Researcher: A cysteine lying among hydrophobic side chains marks this site on the DUF4864 domain-containing protein from Saccharospirillum.

The target sequence is: MRSLLLLLLCCQLLAAGVQAEDSDNALEDQFRNLITQQLSALRSGDAEAAWAWAHPNIKGRFLTADRFYTMIARQYQPLTEFSVIRFRELEAAGDNWMLPVWLRTDDDQQYLAVYVLSETNQGEWRIAGCQLAEYQPPGI

The starting minibinder, 77 residues long, is: EDEEEDEDEEERRERRKMARLMLRALEVLFRYLRKLGPIGNVKIRVWFGDPFADENDPETREMRRLYRQFLEDFRSQ

Computed backbone of the complex, before any changes:
């Protein structure tokens, strides 16, 4: 009786924990994948692929994939030249989400990017913005 | 006040939403930078596009002022 009860309790605890984290992890995984695909497209020079992940509000400002890519290559160059990325913690911001990303380029320069994820009128998630900070690590 | 210029008002509302998101993203950015301790030579690039472009909207002007104040406060550390 005790052994059977412990087995049932253990299974329920594992399932409950997995279900709760699966909902949050599924959304976070979606955003990590979305940002990774845009970053990969930017790094390979695929302006149209990177453009596809941009929110319509961004598309309205730049009008073409070429203008969008040119702006990123000039003003956000680390997004085209990174060697390492690491995601930080996803944060809710009203109906939107923010996902910080640490990046490093081959010259060991470090950056912190905060991506904004917004839903389109069609219910799709897209990248609506990015703020990029270049910084020097503490103690150096 | 309820005139036929609903499109202009809706566009203004969307720009305000983007400006608020930009301020919130800056807040998140600074929180993560402060976790690193004392750091030097911080350079920040603004959002894709300019969410503060509506010079005739008082709320947008205030949000632009706050954004600039955040940058100045961070640089003065």
């Amino acid at each position: 009786m005790r052994s059977l009860l412990l087995l049932l309790l253990c299974c329920q605890l594992l399932a409950a924990g997995v279900q709760a984290e699966d909902s949050d992890n599924a959304l976070e995984d979606q955003f990590r994948n979305l940002i990774t695909q845009q970053l990969s497209a930017l790094r390979s020079g695929d302006a149209e692929a990177a453009w596809a992940w941009a929110h319509p509000n961004i598309k309205g400002r730049f009008l073409t994939a070429d203008r969008f890519y040119t702006m990123i290559a000039r003003q956000y160059q680390p997004l085209t030249e990174f060697s390492v990325i690491r995601f930080r913690e996803l944060e809710a911001a009203g109906d939107n989400w923010m996902l910080p990303v640490w990046l490093r380029t081959d010259d060991d320069q470090q950056y912190l990017a905060v991506y904004v994820l917004s839903e389109t009128n069609q219910g799709e998630w897209r990248i609506a913005g990015c703020q990029l900070a270049e910084y020097q690590p503490p103690g150096i | 006040e309820d005139e036929e210029e609903d499109e202009d008002e809706e566009e203004r509302r969307e720009r305000r939403k983007m400006a608020r998101l930009m301020l919130r993203a800056l807040e998140v950015l600074f929180r993560y930078l402060r976790k690193l301790g004392p750091i030097g030579n911080v350079k920040i690039r603004v959002w894709f596009g300019d969410p503060f472009a509506d010079e005739n909207d008082p709320e947008t002007r205030e949000m632009r002022r706050l954004y600039r104040q955040f940058l100045e406060d961070f640089r003065s550390q």

How do they meet?

Modeller: The binder's first helix lies across the target's strands, and the following loop places binder Phe48 in a pocket formed by that cysteine, Cys130, with target Ile58, Phe68, Met71 and Ile72. Every structure and outcome here is computed, not measured.

Researcher: Does the binder mutant with V46D and F48N improve on the start?

Modeller: Yes, predicted binding improves, and it becomes the running best. Asp46 adds a hydrogen bond to target Gln131. Asn48 gives up the pocket and bonds to the backbone of target Ala128, while binder Trp47 now fills that hydrophobic space. Either the new bonds or the exchange of rings could account for the gain.

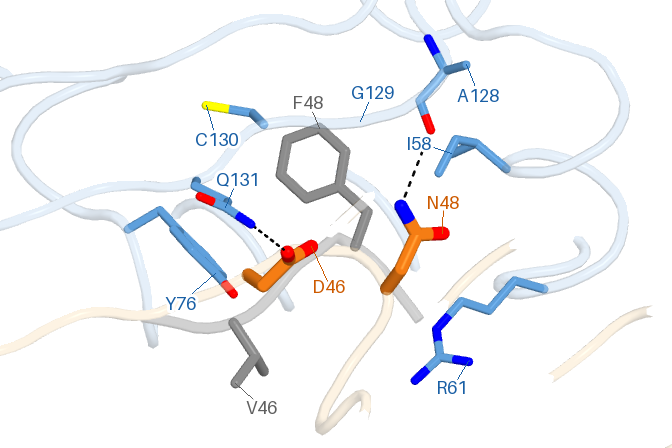
F48N and V46D, with old side chains in gray and new ones in orange, beside target Ile58, Ala128, Cys130 and Gln131 in blue. In every panel, a dashed line is a polar contact in that particular model; the description keeps to bonds found in a majority of the models.

Researcher: Do L21N, R24K and N48Y weaken binding?

Modeller: Yes, greatly, in the prediction. Tyr48 enters the pocket, where it may compete with binder Trp47, and binder Asp46 loses its hold on target Gln131. Lys24 keeps the arginine's contacts, while Asn21 bonds to target Asn96 but puts a polar group against nonpolar Val116.

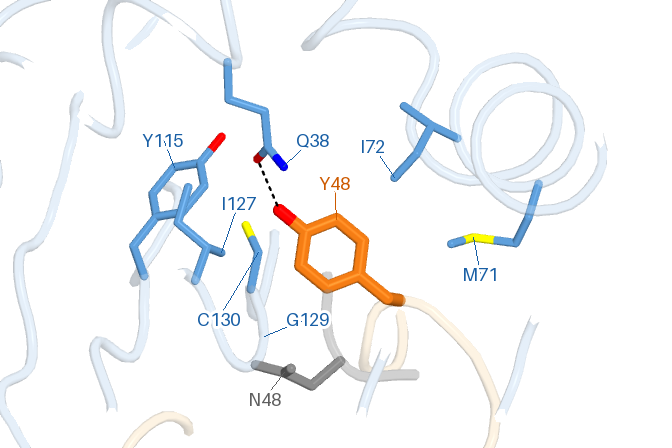
N48Y, with the old binder laid onto the new pose, near target Gln38, Met71, Ile72 and Cys130.

Researcher: Does the mutant with R24S, R31K and V42Y gain or lose affinity?

Modeller: It loses predicted affinity. Ser24 still touches target Met98 but no longer reaches Ala93. Lys31 preserves the salt bridge to target Glu91, and Tyr42 settles against target Tyr135, so the shortened side chain at 24 is a plausible cause.

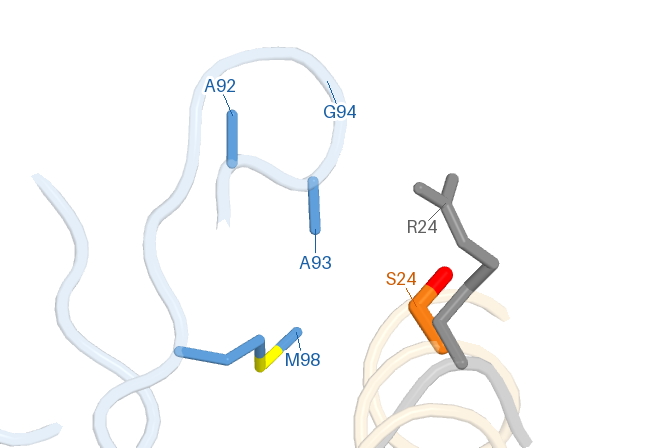
R24S beside target Ala93 and Met98.

Researcher: Compared with the running best, do L29V and P38T improve binding?

Modeller: No, modelled binding declines. Leu29 spans target Leu112, Val114 and Ala133, whereas valine reaches only Val114. Thr38 gains contact with target Tyr135, apparently too little to offset the thinner packing under the helix.

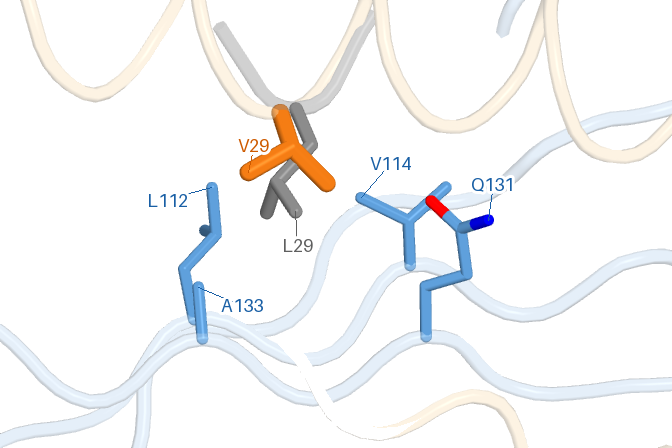
L29V facing target Leu112, Val114 and Ala133.

Researcher: Do A25L and D46E weaken binding?

Modeller: Yes, the predicted loss is large. The mutant cannot be placed reliably on the target, so there are no new contacts to interpret. In the running best, Ala25 sits against target Met98 and Gln131, and Asp46 bonds to that glutamine; longer side chains may not fit.

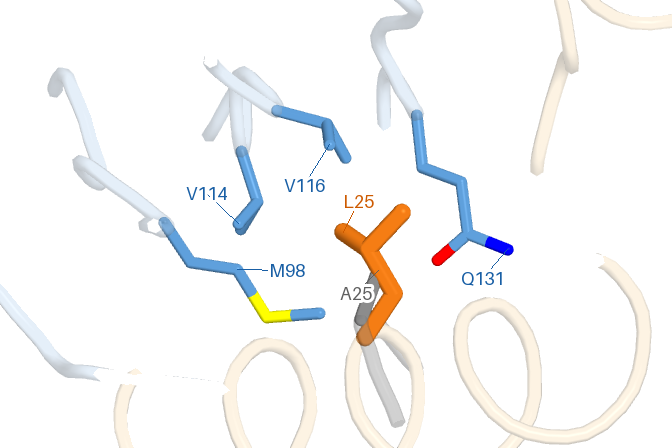
A25L near target Met98, Val114, Val116 and Gln131.

Researcher: Is affinity gained or lost with L36M and W47M?

Modeller: It is predicted to fall. Met36 keeps the contact with target Tyr135. Met47 retains the backbone pairing with target Cys130 but loses Phe68, Met71 and Ile72, suggesting that a slender chain fills the pocket less well than tryptophan's broad rings.

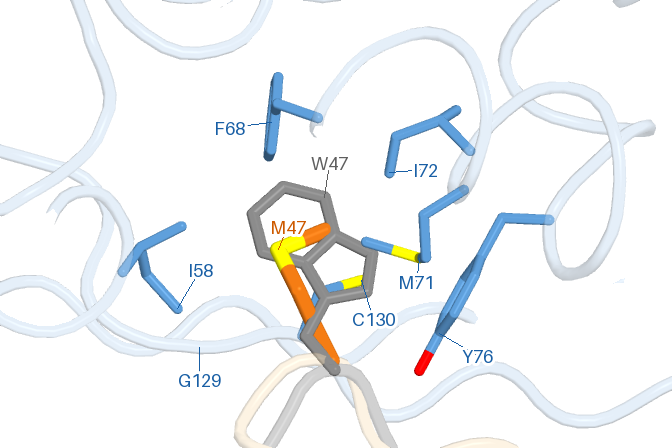
W47M among target Ile58, Phe68, Met71, Ile72 and Cys130.

Researcher: Does the L21I and A25E mutant bind better than the running best?

Modeller: No, computed binding declines sharply. Ile21 loses the leucine's contacts with target Asn96, Met98 and Val116. Glu25 brings a charge against target Met98, probably a costly place to shed water, and neighbouring binder residues lose their backbone bonds to target Gln131.

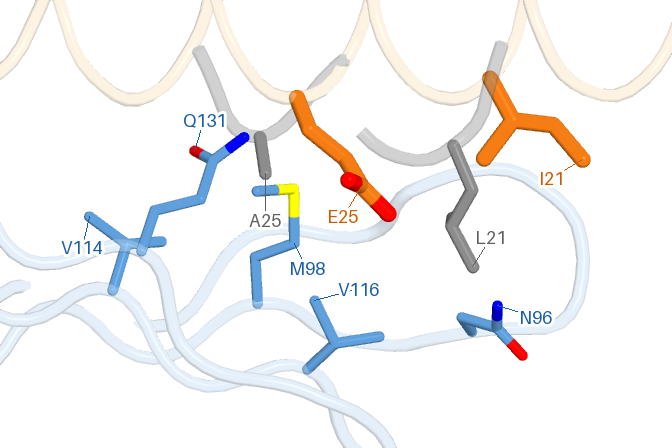
A25E and L21I beside target Asn96, Met98, Val116 and Gln131.

Researcher: Do L33M and W47F weaken binding?

Modeller: Yes, they are predicted to. Phe47 keeps much of the pocket but misses target Ile58, Met71 and Ile127, so being aromatic may not be enough. Met33 also trades target Tyr135 for Ala133, which could contribute.

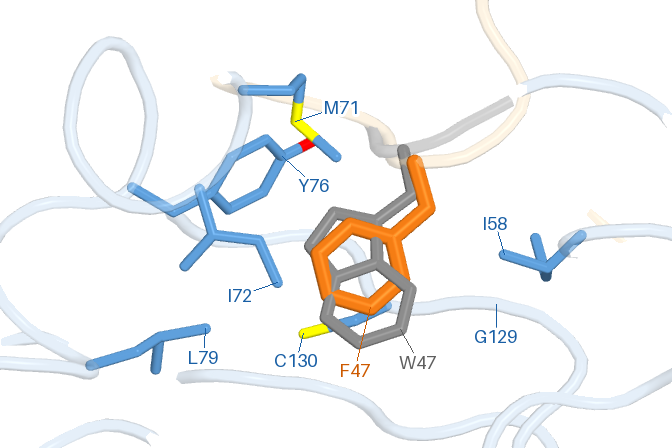
W47F among target Ile58, Met71, Ile72, Tyr76 and Leu79.

Researcher: Which way does affinity move with A25L and W47I?

Modeller: Far down, by the prediction. Ile47 loses much of the pocket lining, including target Phe68 and Ile72. Leu25 adds target Val114 and Val116 to the alanine's contacts, but extra bulk beneath a helix may mean crowding.

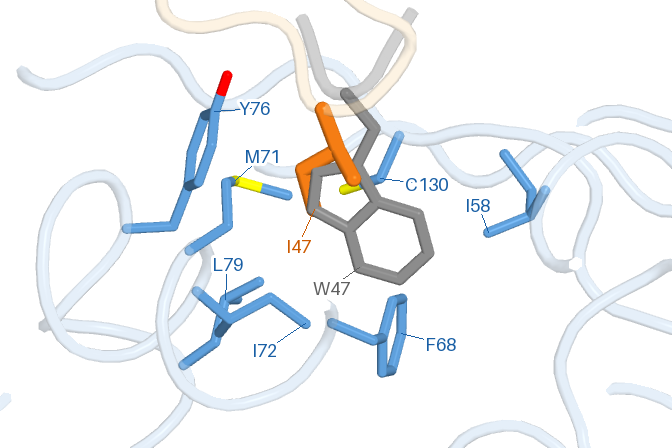
W47I among target Phe68, Met71, Ile72, Tyr76 and Cys130.

Researcher: Do V28A and R31F improve on the running best?

Modeller: No, expected binding is much weaker, and no dependable bound arrangement emerges. Val28 normally rests on target Glu91 and Val114, while Arg31 pairs with that glutamate's charge. Alanine offers less surface and phenylalanine cannot form a salt bridge, so either could matter.

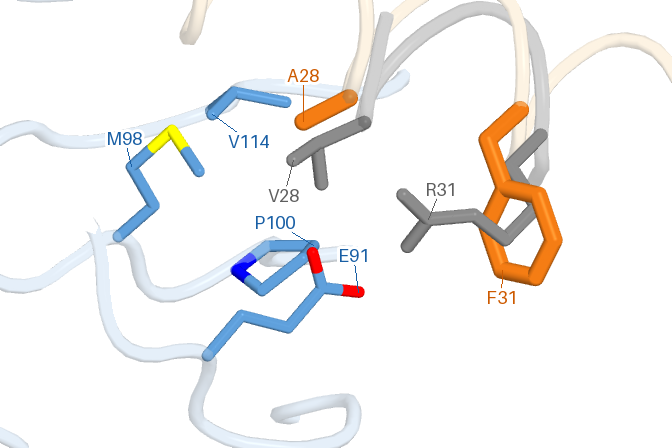
V28A and R31F near target Glu91, Pro100 and Val114.

Researcher: Do I39T and P51V weaken binding?

Modeller: No, they strengthen it in the prediction, and both are carried forward. Thr39 stays against target Tyr135 and adds a backbone hydrogen bond with Gln136, which may steady the loop. Val51 only grazes target Arg61, while binder Asn48 now bonds to that arginine through its side chain instead of its backbone. Neither edit can be credited alone.

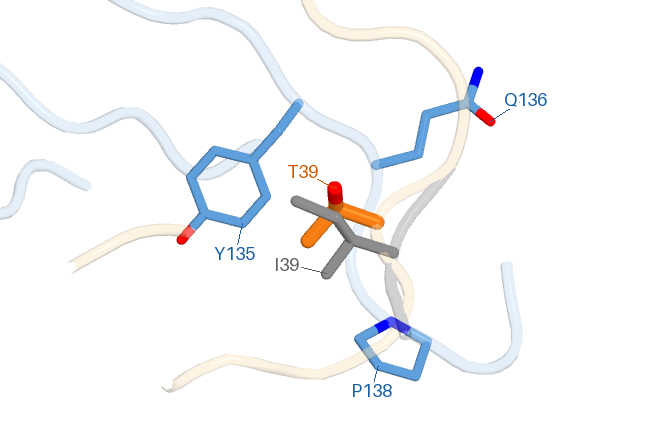
I39T beside target Tyr135, Gln136 and Pro138.

Researcher: Does the E14A and Y32E mutant gain or lose affinity against this new running best?

Modeller: It loses modelled affinity. Glu32 forms a salt bridge with target Arg88 but gives up the tyrosine's bond to the backbone of target Glu89. Binder position 14 has no stable contact before or after, though that does not rule out an effect.

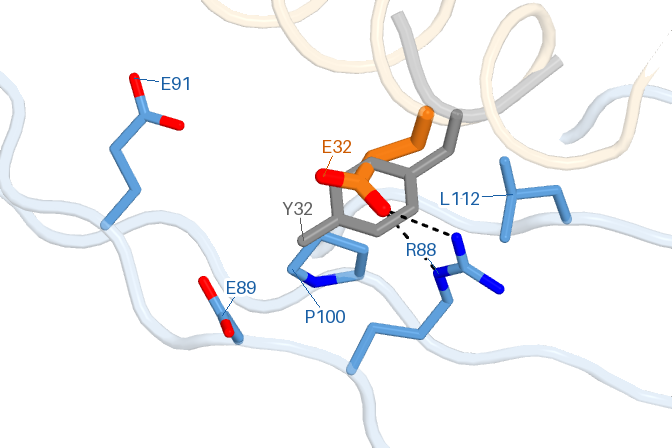
Y32E near target Arg88, Glu89, Pro100 and Leu112.

Researcher: Is binding improved by T39Y and D46H?

Modeller: No, it is predicted to drop steeply. Tyr39 loses both the packing against target Tyr135 and the backbone bond with Gln136. His46 still touches target Gln131 but no longer bonds to it. Both loop positions may be poorly suited to rings.

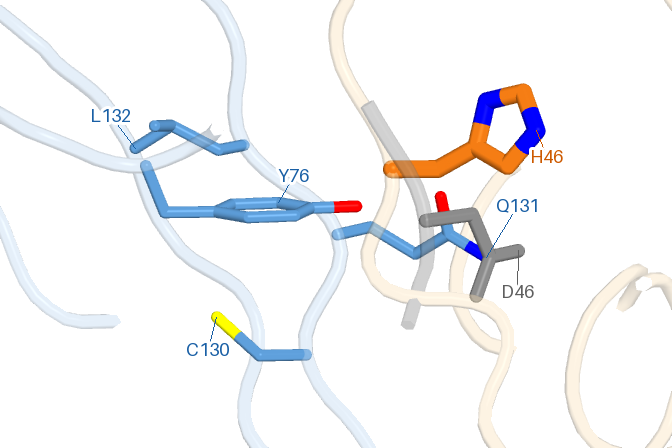
D46H beside target Tyr76 and Gln131.

Researcher: Do G40N and R45G weaken binding?

Modeller: Yes, computed binding weakens. Asn40, like the glycine, only brushes target Gln136. Gly45 keeps the backbone pairing with target Leu132 but loses the arginine's contacts with Gln75 and Tyr76 and its salt bridge to Glu134, which seems the likelier cost.

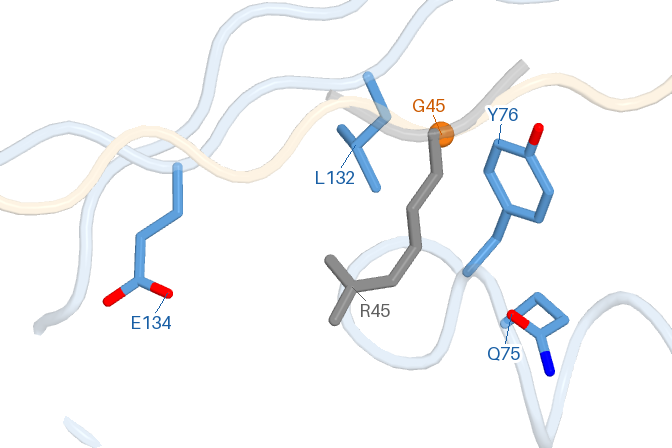
R45G near target Gln75, Tyr76, Leu132 and Glu134.

Researcher: Do L26A, Y32E and R45K raise or lower affinity?

Modeller: They lower predicted affinity. Ala26 keeps its backbone bond to target Gln131, and Glu32 again exchanges the bond to target Glu89 for a bridge to Arg88. Lys45 mimics the arginine except for the bridge to target Glu134, and binder Asp50 loses its bridge to target Arg61. The cost may be shared.

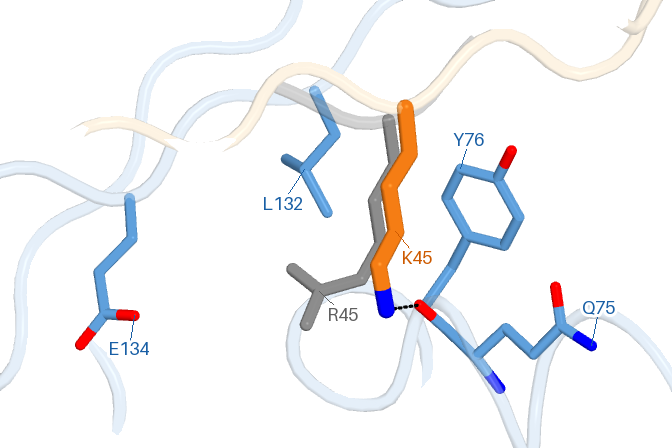
R45K near target Gln75, Tyr76, Leu132 and Glu134.

Researcher: Does the L21A and Y32F mutant improve on the running best?

Modeller: No, modelled binding is far weaker. Ala21 scarcely reaches target Asn96 and Met98, where leucine rests. Phe32 retains the ring's packing but lacks the hydroxyl that bonds to target Glu89. Glu32 mutants lose that bond too and suffer less, which points tentatively to position 21.

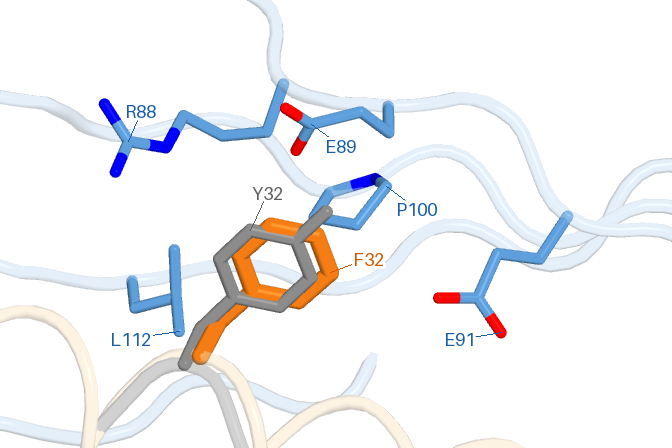
Y32F beside target Arg88, Glu89, Pro100 and Leu112.

Researcher: Is binding weakened by L33F, I44V and R45E?

Modeller: Yes, according to the prediction. Glu45 makes almost none of the arginine's contacts, and the loop's backbone bonds to target Leu132 and Glu134 disappear, perhaps because the two glutamates repel. Phe33 also loses target Leu112, and Val44 shifts from target Ala133 to Gln131.

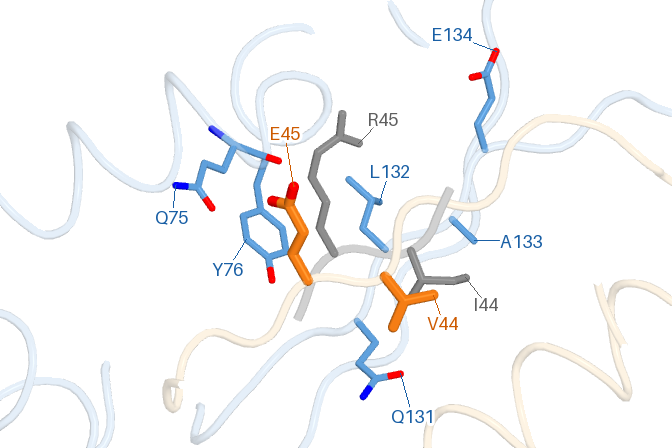
R45E and I44V near target Tyr76, Gln131, Ala133 and Glu134.

Researcher: Does the mutant with M22S, Y32E and F70A gain or lose affinity?

Modeller: It gains predicted affinity and becomes the running best. Ser22 gives up packing against target Val116 but keeps its backbone bond to Gln131. Glu32 bridges to target Arg88, and binder position 70 has no lasting target contact either way. Y32E also appears in two losing mutants, so that bridge is not sufficient, and the contacts leave the gain unexplained.

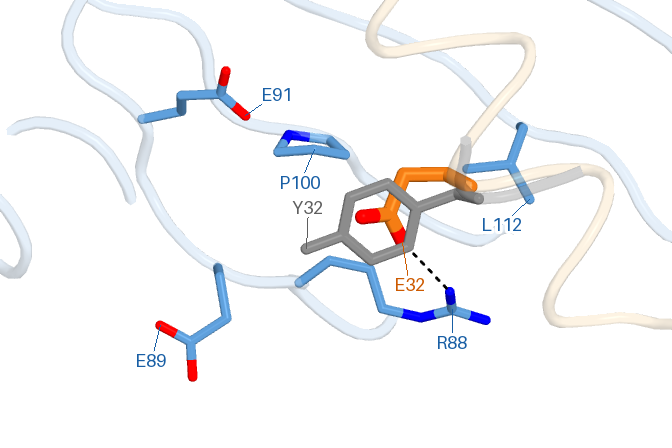
Y32E facing target Arg88, Pro100 and Leu112.

Researcher: Do E32W and L33K improve binding over that?

Modeller: No, expected binding falls a long way. Trp32 touches target Arg88 but cannot pair with its charge. Lys33 keeps target Tyr135 while losing Leu112 and Ala133, and binder Leu29 also loses target Leu112. That hydrophobic patch probably accommodates a charge poorly.

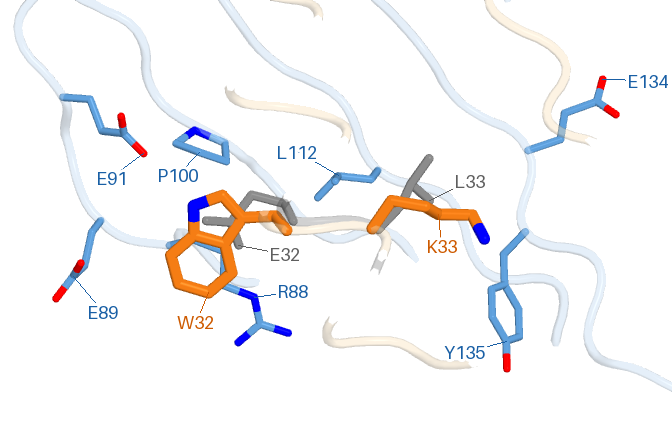
E32W and L33K near target Arg88, Leu112 and Tyr135.

Researcher: Which design is best overall?

Modeller: The one carrying M22S, Y32E, I39T, V46D, F48N, P51V and F70A. It is predicted to bind far better than the start, with a confidently modelled interface.

Its sequence is: EDEEEDEDEEERRERRKMARLSLRALEVLFRELRKLGPTGNVKIRDWNGDVFADENDPETREMRRLYRQALEDFRSQ

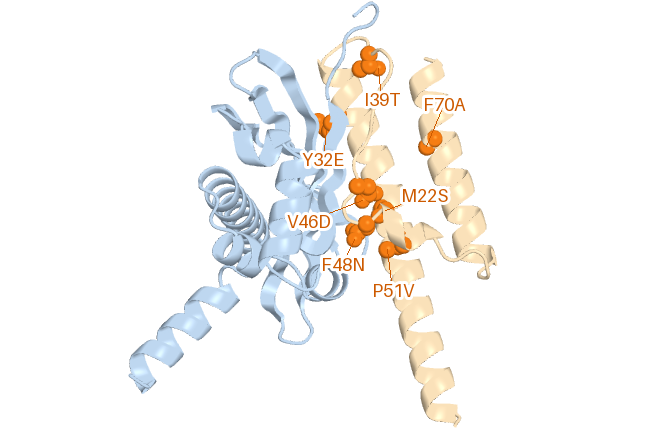
The whole final complex, with the target in pale blue, the binder in pale orange and side chains that differ from the start as orange spheres.

Researcher: What does this target want from a binder?

Modeller: Since the edits come in groups, each preference is an inference. In the binder's loop, the predictions favor a large aromatic, Trp47, in the pocket around target Cys130, flanked by short polar residues: Asp46 for target Gln131 and Asn48 for target Arg61 and Ala128. They also favor Arg45 beside target Gln75 and Tyr76, and a compact Thr39 against target Tyr135.

Along the binder's helix, they favor leucines at 21, 29 and 33, valine at 28 and a small alanine at 25, covering the largely nonpolar face of the target's strands. Arg31 complements target Glu91, while position 32 can take tyrosine or, with suitable accompanying edits, glutamate facing target Arg88. They argue against shrinking binder residues 21, 29 or 47, adding bulk or charge at 25, burying a charge at 33, making 45 acidic, or placing rings at 39, 46 or 48.